Student: The target is aspartyl-tRNA amidotransferase from Eubacteriales: MSKLADRLSEDFKAAMKNKDKDRKTVIQMVRAAVLQYEKDEQVEATDGDIMKIVEKEIKKRRELITEVADQRPEAAEEAKFEISILEDYLPEQLDEAELREIIQNTVNEIGASSMKDMGRVMKEVLAKVQGQADGSSISTIVKEILG

The starting minibinder is: RRRRLRREIEFALRLFLLNLKDVFEYVEENGSEMNSEEDIEDVEEMLEDLLEEFIEELERIARAARRQ

A model of the two together, with the target as the first chain:
Amino acid sequence: MSKLADRLSEDFKAAMKNKDKDRKTVIQMVRAAVLQYEKDEQVEATDGDIMKIVEKEIKKRRELITEVADQRPEAAEEAKFEISILEDYLPEQLDEAELREIIQNTVNEIGASSMKDMGRVMKEVLAKVQGQADGSSISTIVKEILG
Amino acid sequence: RRRRLRREIEFALRLFLLNLKDVFEYVEENGSEMNSEEDIEDVEEMLEDLLEEFIEELERIARAARRQ
């Protein structure tokens, strides 16, 4: 069983005990999406798979907020609340200083010196941060360091 | 169609059973100390919530099947 699947199970039990229907509903929706993925792919979902599912559900809600914010503010607020719950299942994000330090150390470790090395640096940094920073933030800092 | 309906019901049941396993785990983890009226009422409420959600999903599936 993956660590995120264990967390979903623990949080589901806590939400039921605390009678937190909103949190329970969000957790159930994630579990349904994971179950569907496992059935479709004939695999057991990894933490990486679960994180991608959660990111997709967040993206859907951000798009909804953009579409309806002025016309249906109640739906937008509900979506924002659901996003806050979903974000608990993503890794803790690195701040800019932490990310810059990791990128600088990586550049030094692999001997990268110019934009020709951009692909090598991106590959290594993405493996190290594992979803703790988005690719655009990483690429911006890499360009500042190499450029 | 009857094959699509069966698959939707089967999926709803699998999700219900997954959630139900967590209630069983909760009881197992607390079972030696779980004899008060309040503890039993909590488990009953968890089960009632899961059953209500399952029945509502089955009703949704049935309504969708009758319309198309």

Tutor: All structures and binding changes here come from computational predictions, not measurements.

Student: What does E53L do to the binder?

Tutor: It is predicted to be harmful. Glu53, on the binder's second helix, forms a salt bridge with target Lys24 and a hydrogen bond with Gln28. Leucine can make neither, which may explain why the mutant cannot be placed reliably on the target.

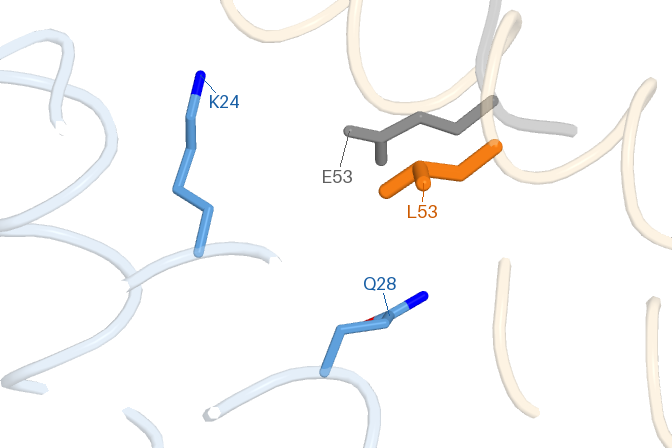
E53L near target Lys24 and Gln28, with the old side chain gray, the new one orange and target residues blue. Only one of the repeated predictions is pictured each time, with dashes for its possible hydrogen bonds; a bond that most other predictions lack is treated as absent in the text.

Student: And D42Q, on the same helix?

Tutor: That is predicted to be harmless, with no clear gain. Asp42 has no lasting partner, whereas glutamine rests against target Lys17 and hydrogen-bonds to its backbone. Binder Asp49 loses its salt bridge to target Lys24, perhaps offsetting this. The starting design remains the incumbent.

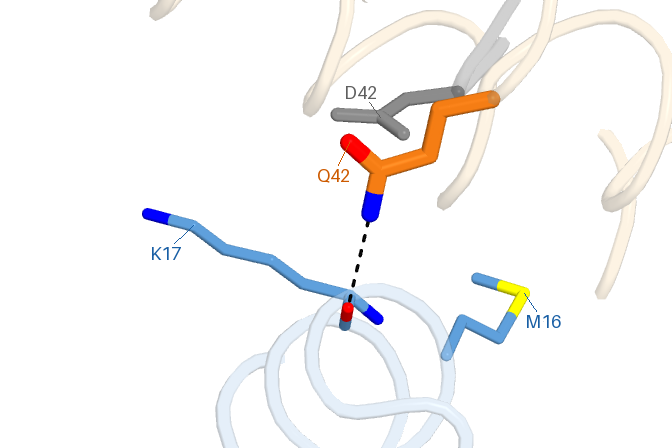
D42Q beside target Met16 and Lys17.

Student: How do R14L and D22H fare together?

Tutor: They are computed to be highly unfavorable, and no dependable complex emerges. On the first helix, Arg14 only grazes target Leu35. Asp22, however, hydrogen-bonds to target Ser9, lies against Phe12 and Lys13, and pairs with Arg31. Losing that charge is the likelier cause, though the substitutions are not separated.

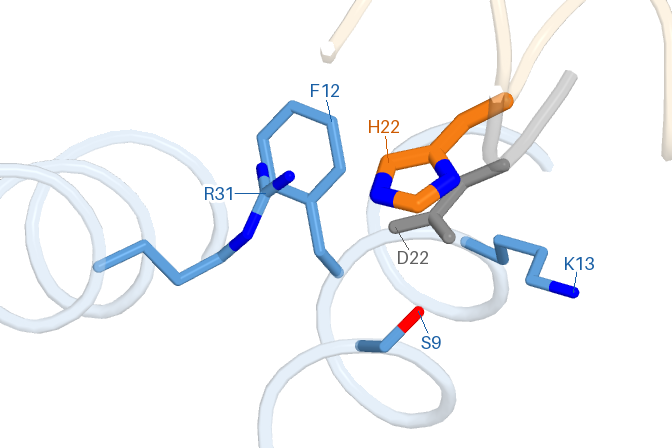
D22H among target Ser9, Phe12, Lys13 and Arg31.

Student: What about E29D?

Tutor: The prediction is that it is harmless. The shorter acid on the first helix still forms the salt bridge with target Lys13, so the exact length seems unimportant. The incumbent stays.

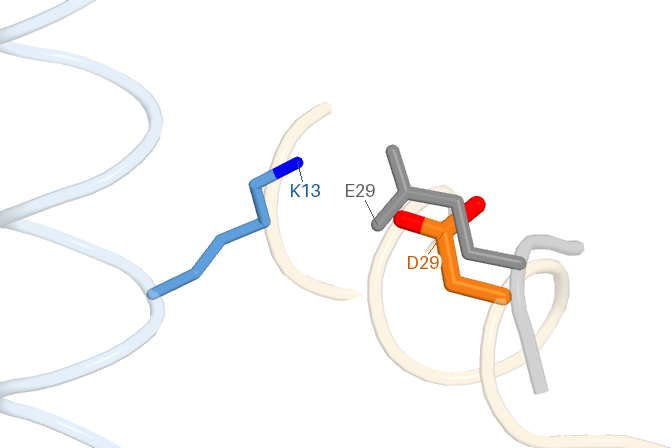
E29D next to target Lys13.

Student: And E10D?

Tutor: It is computed to be neutral and is not kept. Binder Glu10, early in the first helix, holds no consistent contact, and aspartate merely brushes target Lys39.

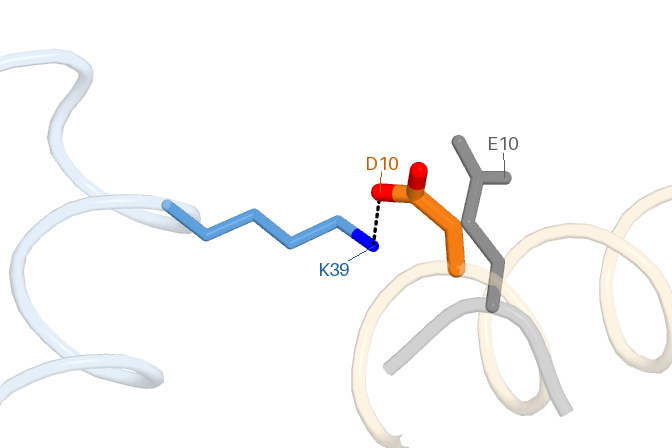
E10D near target Lys39.

Student: What happens with E45K?

Tutor: This too is predicted to be harmless, without displacing the incumbent. Lysine gives up Glu45's salt bridge to Lys19 in a target loop, and binder Met46 loses touch with target Lys17. Both contacts appear dispensable here.

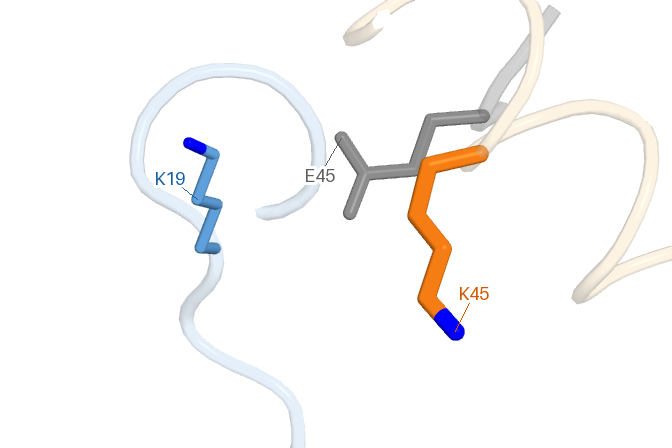
E45K near target Lys19.

Student: Suppose E45K comes with Y26A?

Tutor: That mutant is computed to be unfavorable, and its placement is uncertain. Tyr26, on the first helix, leans on target Lys17, and alanine lacks the ring to do so. Since E45K alone is tolerated, Y26A probably causes the loss, by itself or in combination.

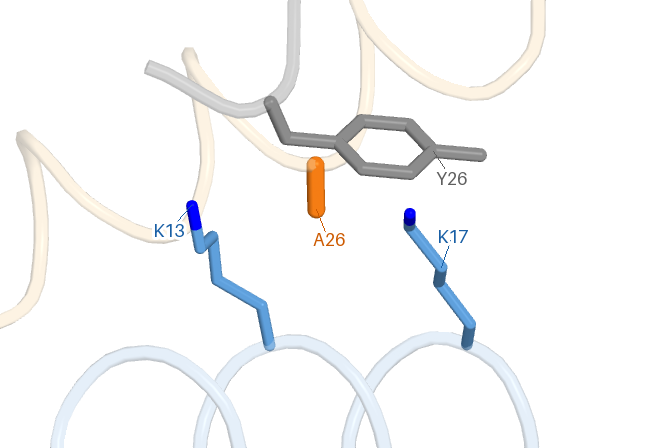
Y26A near target Lys13 and Lys17.

Student: How does N19S turn out?

Tutor: It is predicted to be helpful and becomes the incumbent. Binder Asn19, on the first helix, touches target Phe12 and hydrogen-bonds to Arg31. Serine keeps the Phe12 contact but bonds to Gln28 instead. The smaller polar group may fit better, even though binder Glu53 loses its own bond to Gln28 and Asp22 sits less snugly against target Ser9.

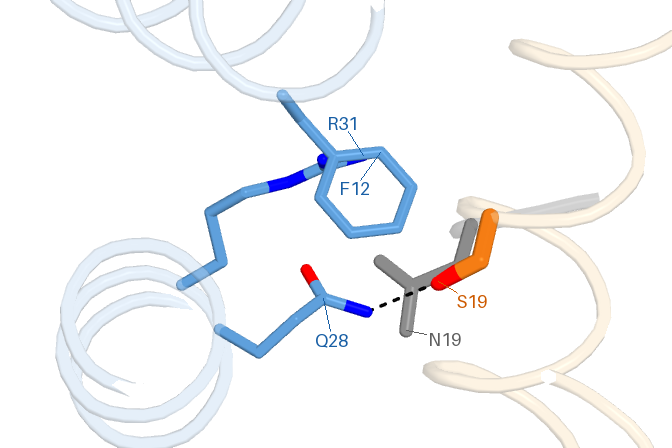
N19S with target Phe12, Gln28 and Arg31.

Student: What does D49E do on that background?

Tutor: It is computed to be neutral, so Asp49 stays. Either acid reaches from the second helix to target Lys24, and that flexible lysine can presumably accommodate both lengths.

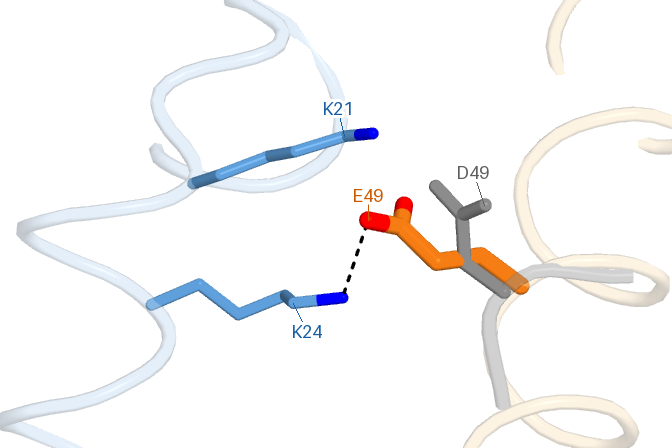
D49E near target Lys21 and Lys24.

Student: And D42Q together with L50V?

Tutor: The pair is computed to be favorable, and both are carried forward. Gln42 trades the salt bridge that Asp42 makes with target Lys19 in the incumbent for contact with Lys17. Val50, like leucine, sits against target Phe12. Binder Glu53 regains its bond to target Gln28 and Asp22 settles against Ser9, while binder Val23 slips off target Met16, and Tyr26 and Met46 off Lys17.

Student: Does the valine get the credit?

Tutor: Possibly, as a smaller side chain could let the helix reseat. But D42Q alone is neutral on a different background, and L50V never appears alone, so the predicted gain belongs to the pair.

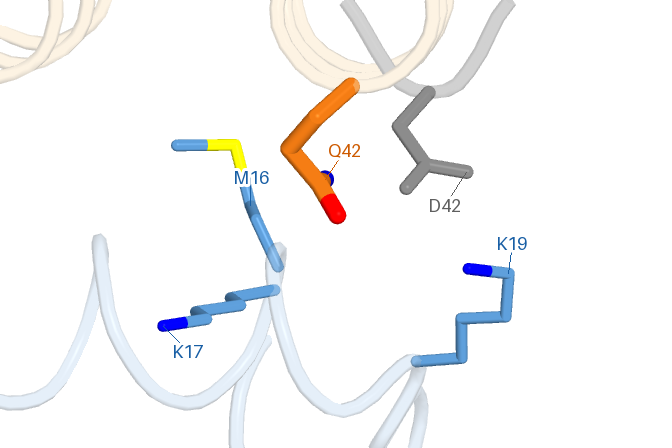
D42Q with target Met16, Lys17 and Lys19.

Student: What about R63E?

Tutor: It is predicted to be harmless and is not adopted. Neither side chain engages the target from this far end of the second helix, which is probably why reversing the charge matters so little.

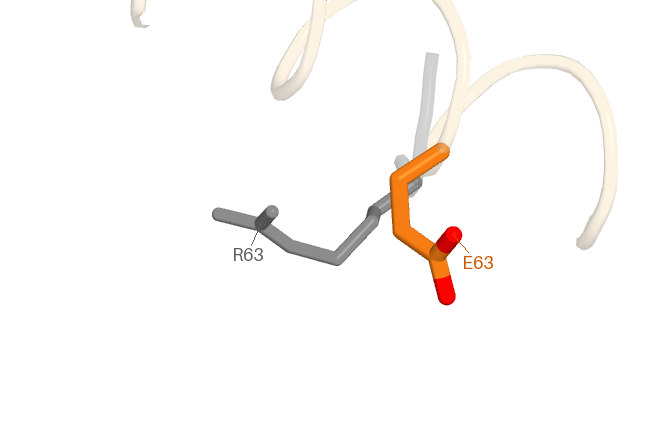
R63E, with no target residue close enough to be drawn.

Student: How do D49T and E53V fare as a pair?

Tutor: They are predicted to be very harmful, leaving no trustworthy binding arrangement. Threonine cannot replace Asp49's salt bridge with target Lys24, nor valine Glu53's hydrogen bond with Gln28. Both are also branched close to the backbone, which tends to weaken helices. Their shares are unknown, though E53L also points to a need for polarity at 53.

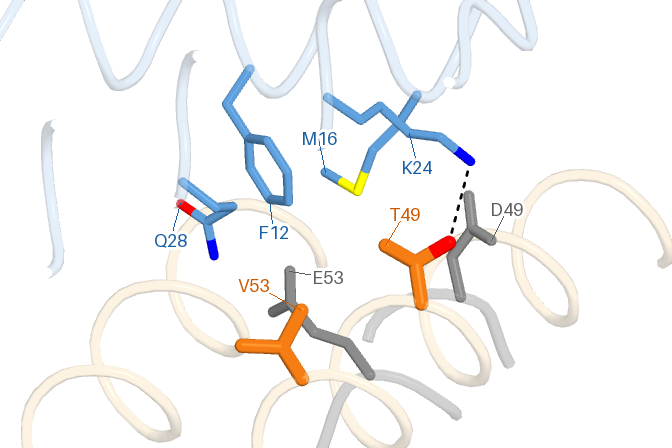
D49T and E53V near target Phe12, Met16, Lys24 and Gln28.

Student: And M46E?

Tutor: It is computed to be strongly unfavorable. Like Met46, glutamate touches target Met16, and it adds a salt bridge to Lys24. Other contacts form too, including binder Arg14 with target Glu38. However, binder Ser19 leaves target Phe12, Gln42 leaves Lys17, and Glu45 leaves Lys19. A charge beside nonpolar Met16 may be costly to shield from water, outweighing the new pairings.

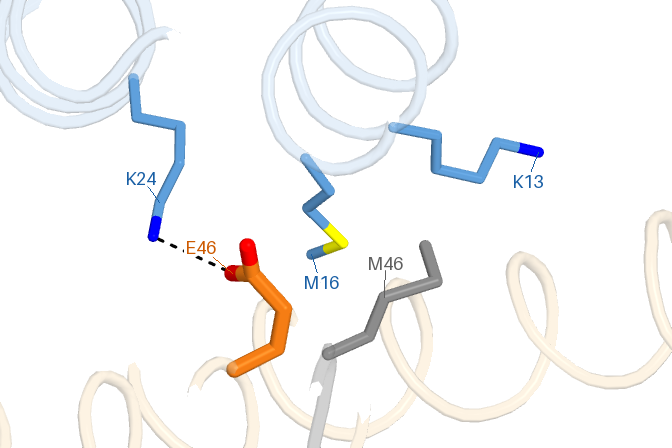
M46E among target Lys13, Met16 and Lys24.

Student: What does L15T do?

Tutor: The substitution is predicted to be severely harmful. Leu15, on the first helix, makes a hydrophobic contact with target Leu35, while the threonine mutant has no convincing position on the target. A shorter, partly polar side chain probably covers this patch poorly.

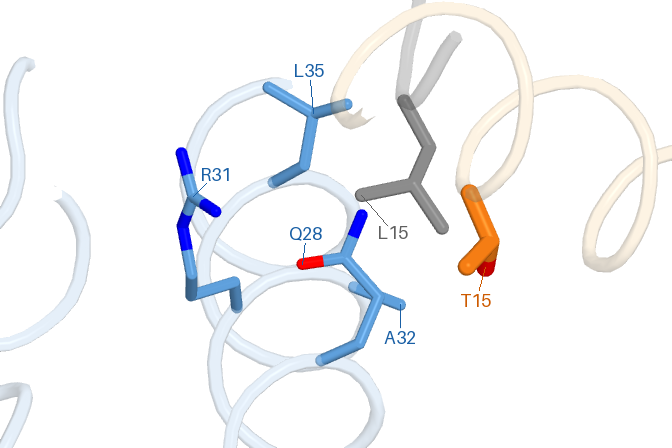
L15T near target Gln28, Arg31, Ala32 and Leu35.

Student: And D22S?

Tutor: It is computed to be highly unfavorable. Serine still touches target Phe12 and hydrogen-bonds to Arg31, but Asp22's salt bridge is gone, along with its contacts to Ser9 and Lys13. Binder Leu15 shifts from target Leu35 toward Gln28 and Ala32, and Val50 loses Phe12. This single substitution suggests that the carboxylate anchors the first helix.

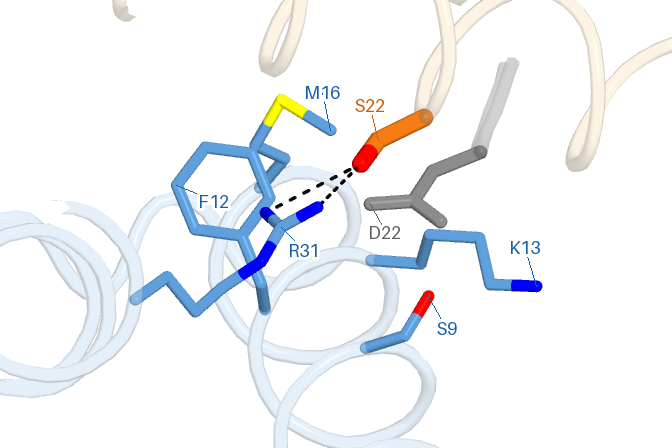
D22S among target Ser9, Phe12, Lys13, Met16 and Arg31.

Student: What about F11L?

Tutor: It is predicted to be helpful and becomes the incumbent. Leucine keeps Phe11's contacts with target Leu35 and Gln36, and binder Leu15, a turn along the first helix, now also reaches target Gln28 and Arg31. The smaller hydrophobic side chain may let that helix settle closer.

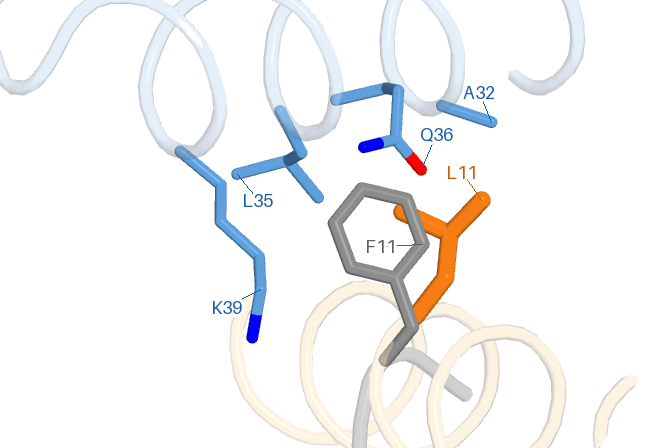
F11L near target Ala32, Leu35, Gln36 and Lys39.

Student: Which design comes out best overall?

Tutor: The one carrying F11L, N19S, D42Q and L50V, with a confidently modelled interface and far better predicted binding than the start: RRRRLRREIELALRLFLLSLKDVFEYVEENGSEMNSEEDIEQVEEMLEDVLEEFIEELERIARAARRQ

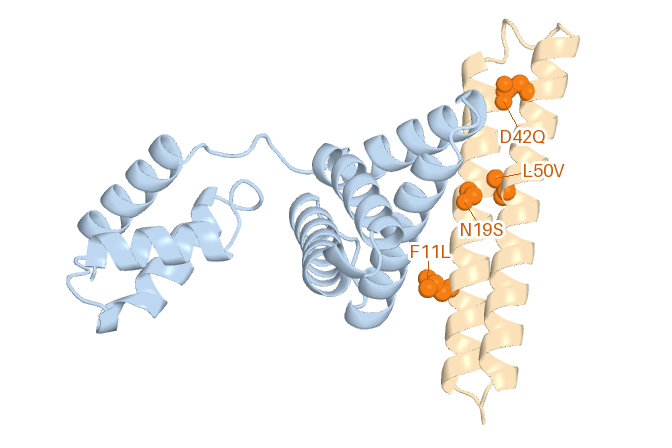
The final complex, with the target pale blue, the binder pale orange and side chains that differ from the start as orange spheres.

Student: So what does this target want from a binder?

Tutor: The predictions favor hydrophobic contacts flanked by acids facing the target's basic residues. On the binder's first helix, they favor leucines at 11 and 15 against target Leu35, a small polar serine at 19 bonding to Gln28, and above all Asp22 paired with Arg31.

On the second helix, they favor nonpolar Met46 against target Met16 and a hydrogen-bonding Glu53 at Gln28. Gln42 and Val50, touching target Lys17 and Phe12, are favored as a pair. Either acid serves at binder position 29, facing target Lys13, and at 49, facing Lys24, while 45 and 63 tolerate charge reversal.

They argue against removing the charge at 22, placing a small polar residue at 15, charging 46 or making 53 hydrophobic. Trimming Tyr26 is also suspect, although it has no steady partner in the final complex. An added salt bridge does not by itself mean better predicted binding.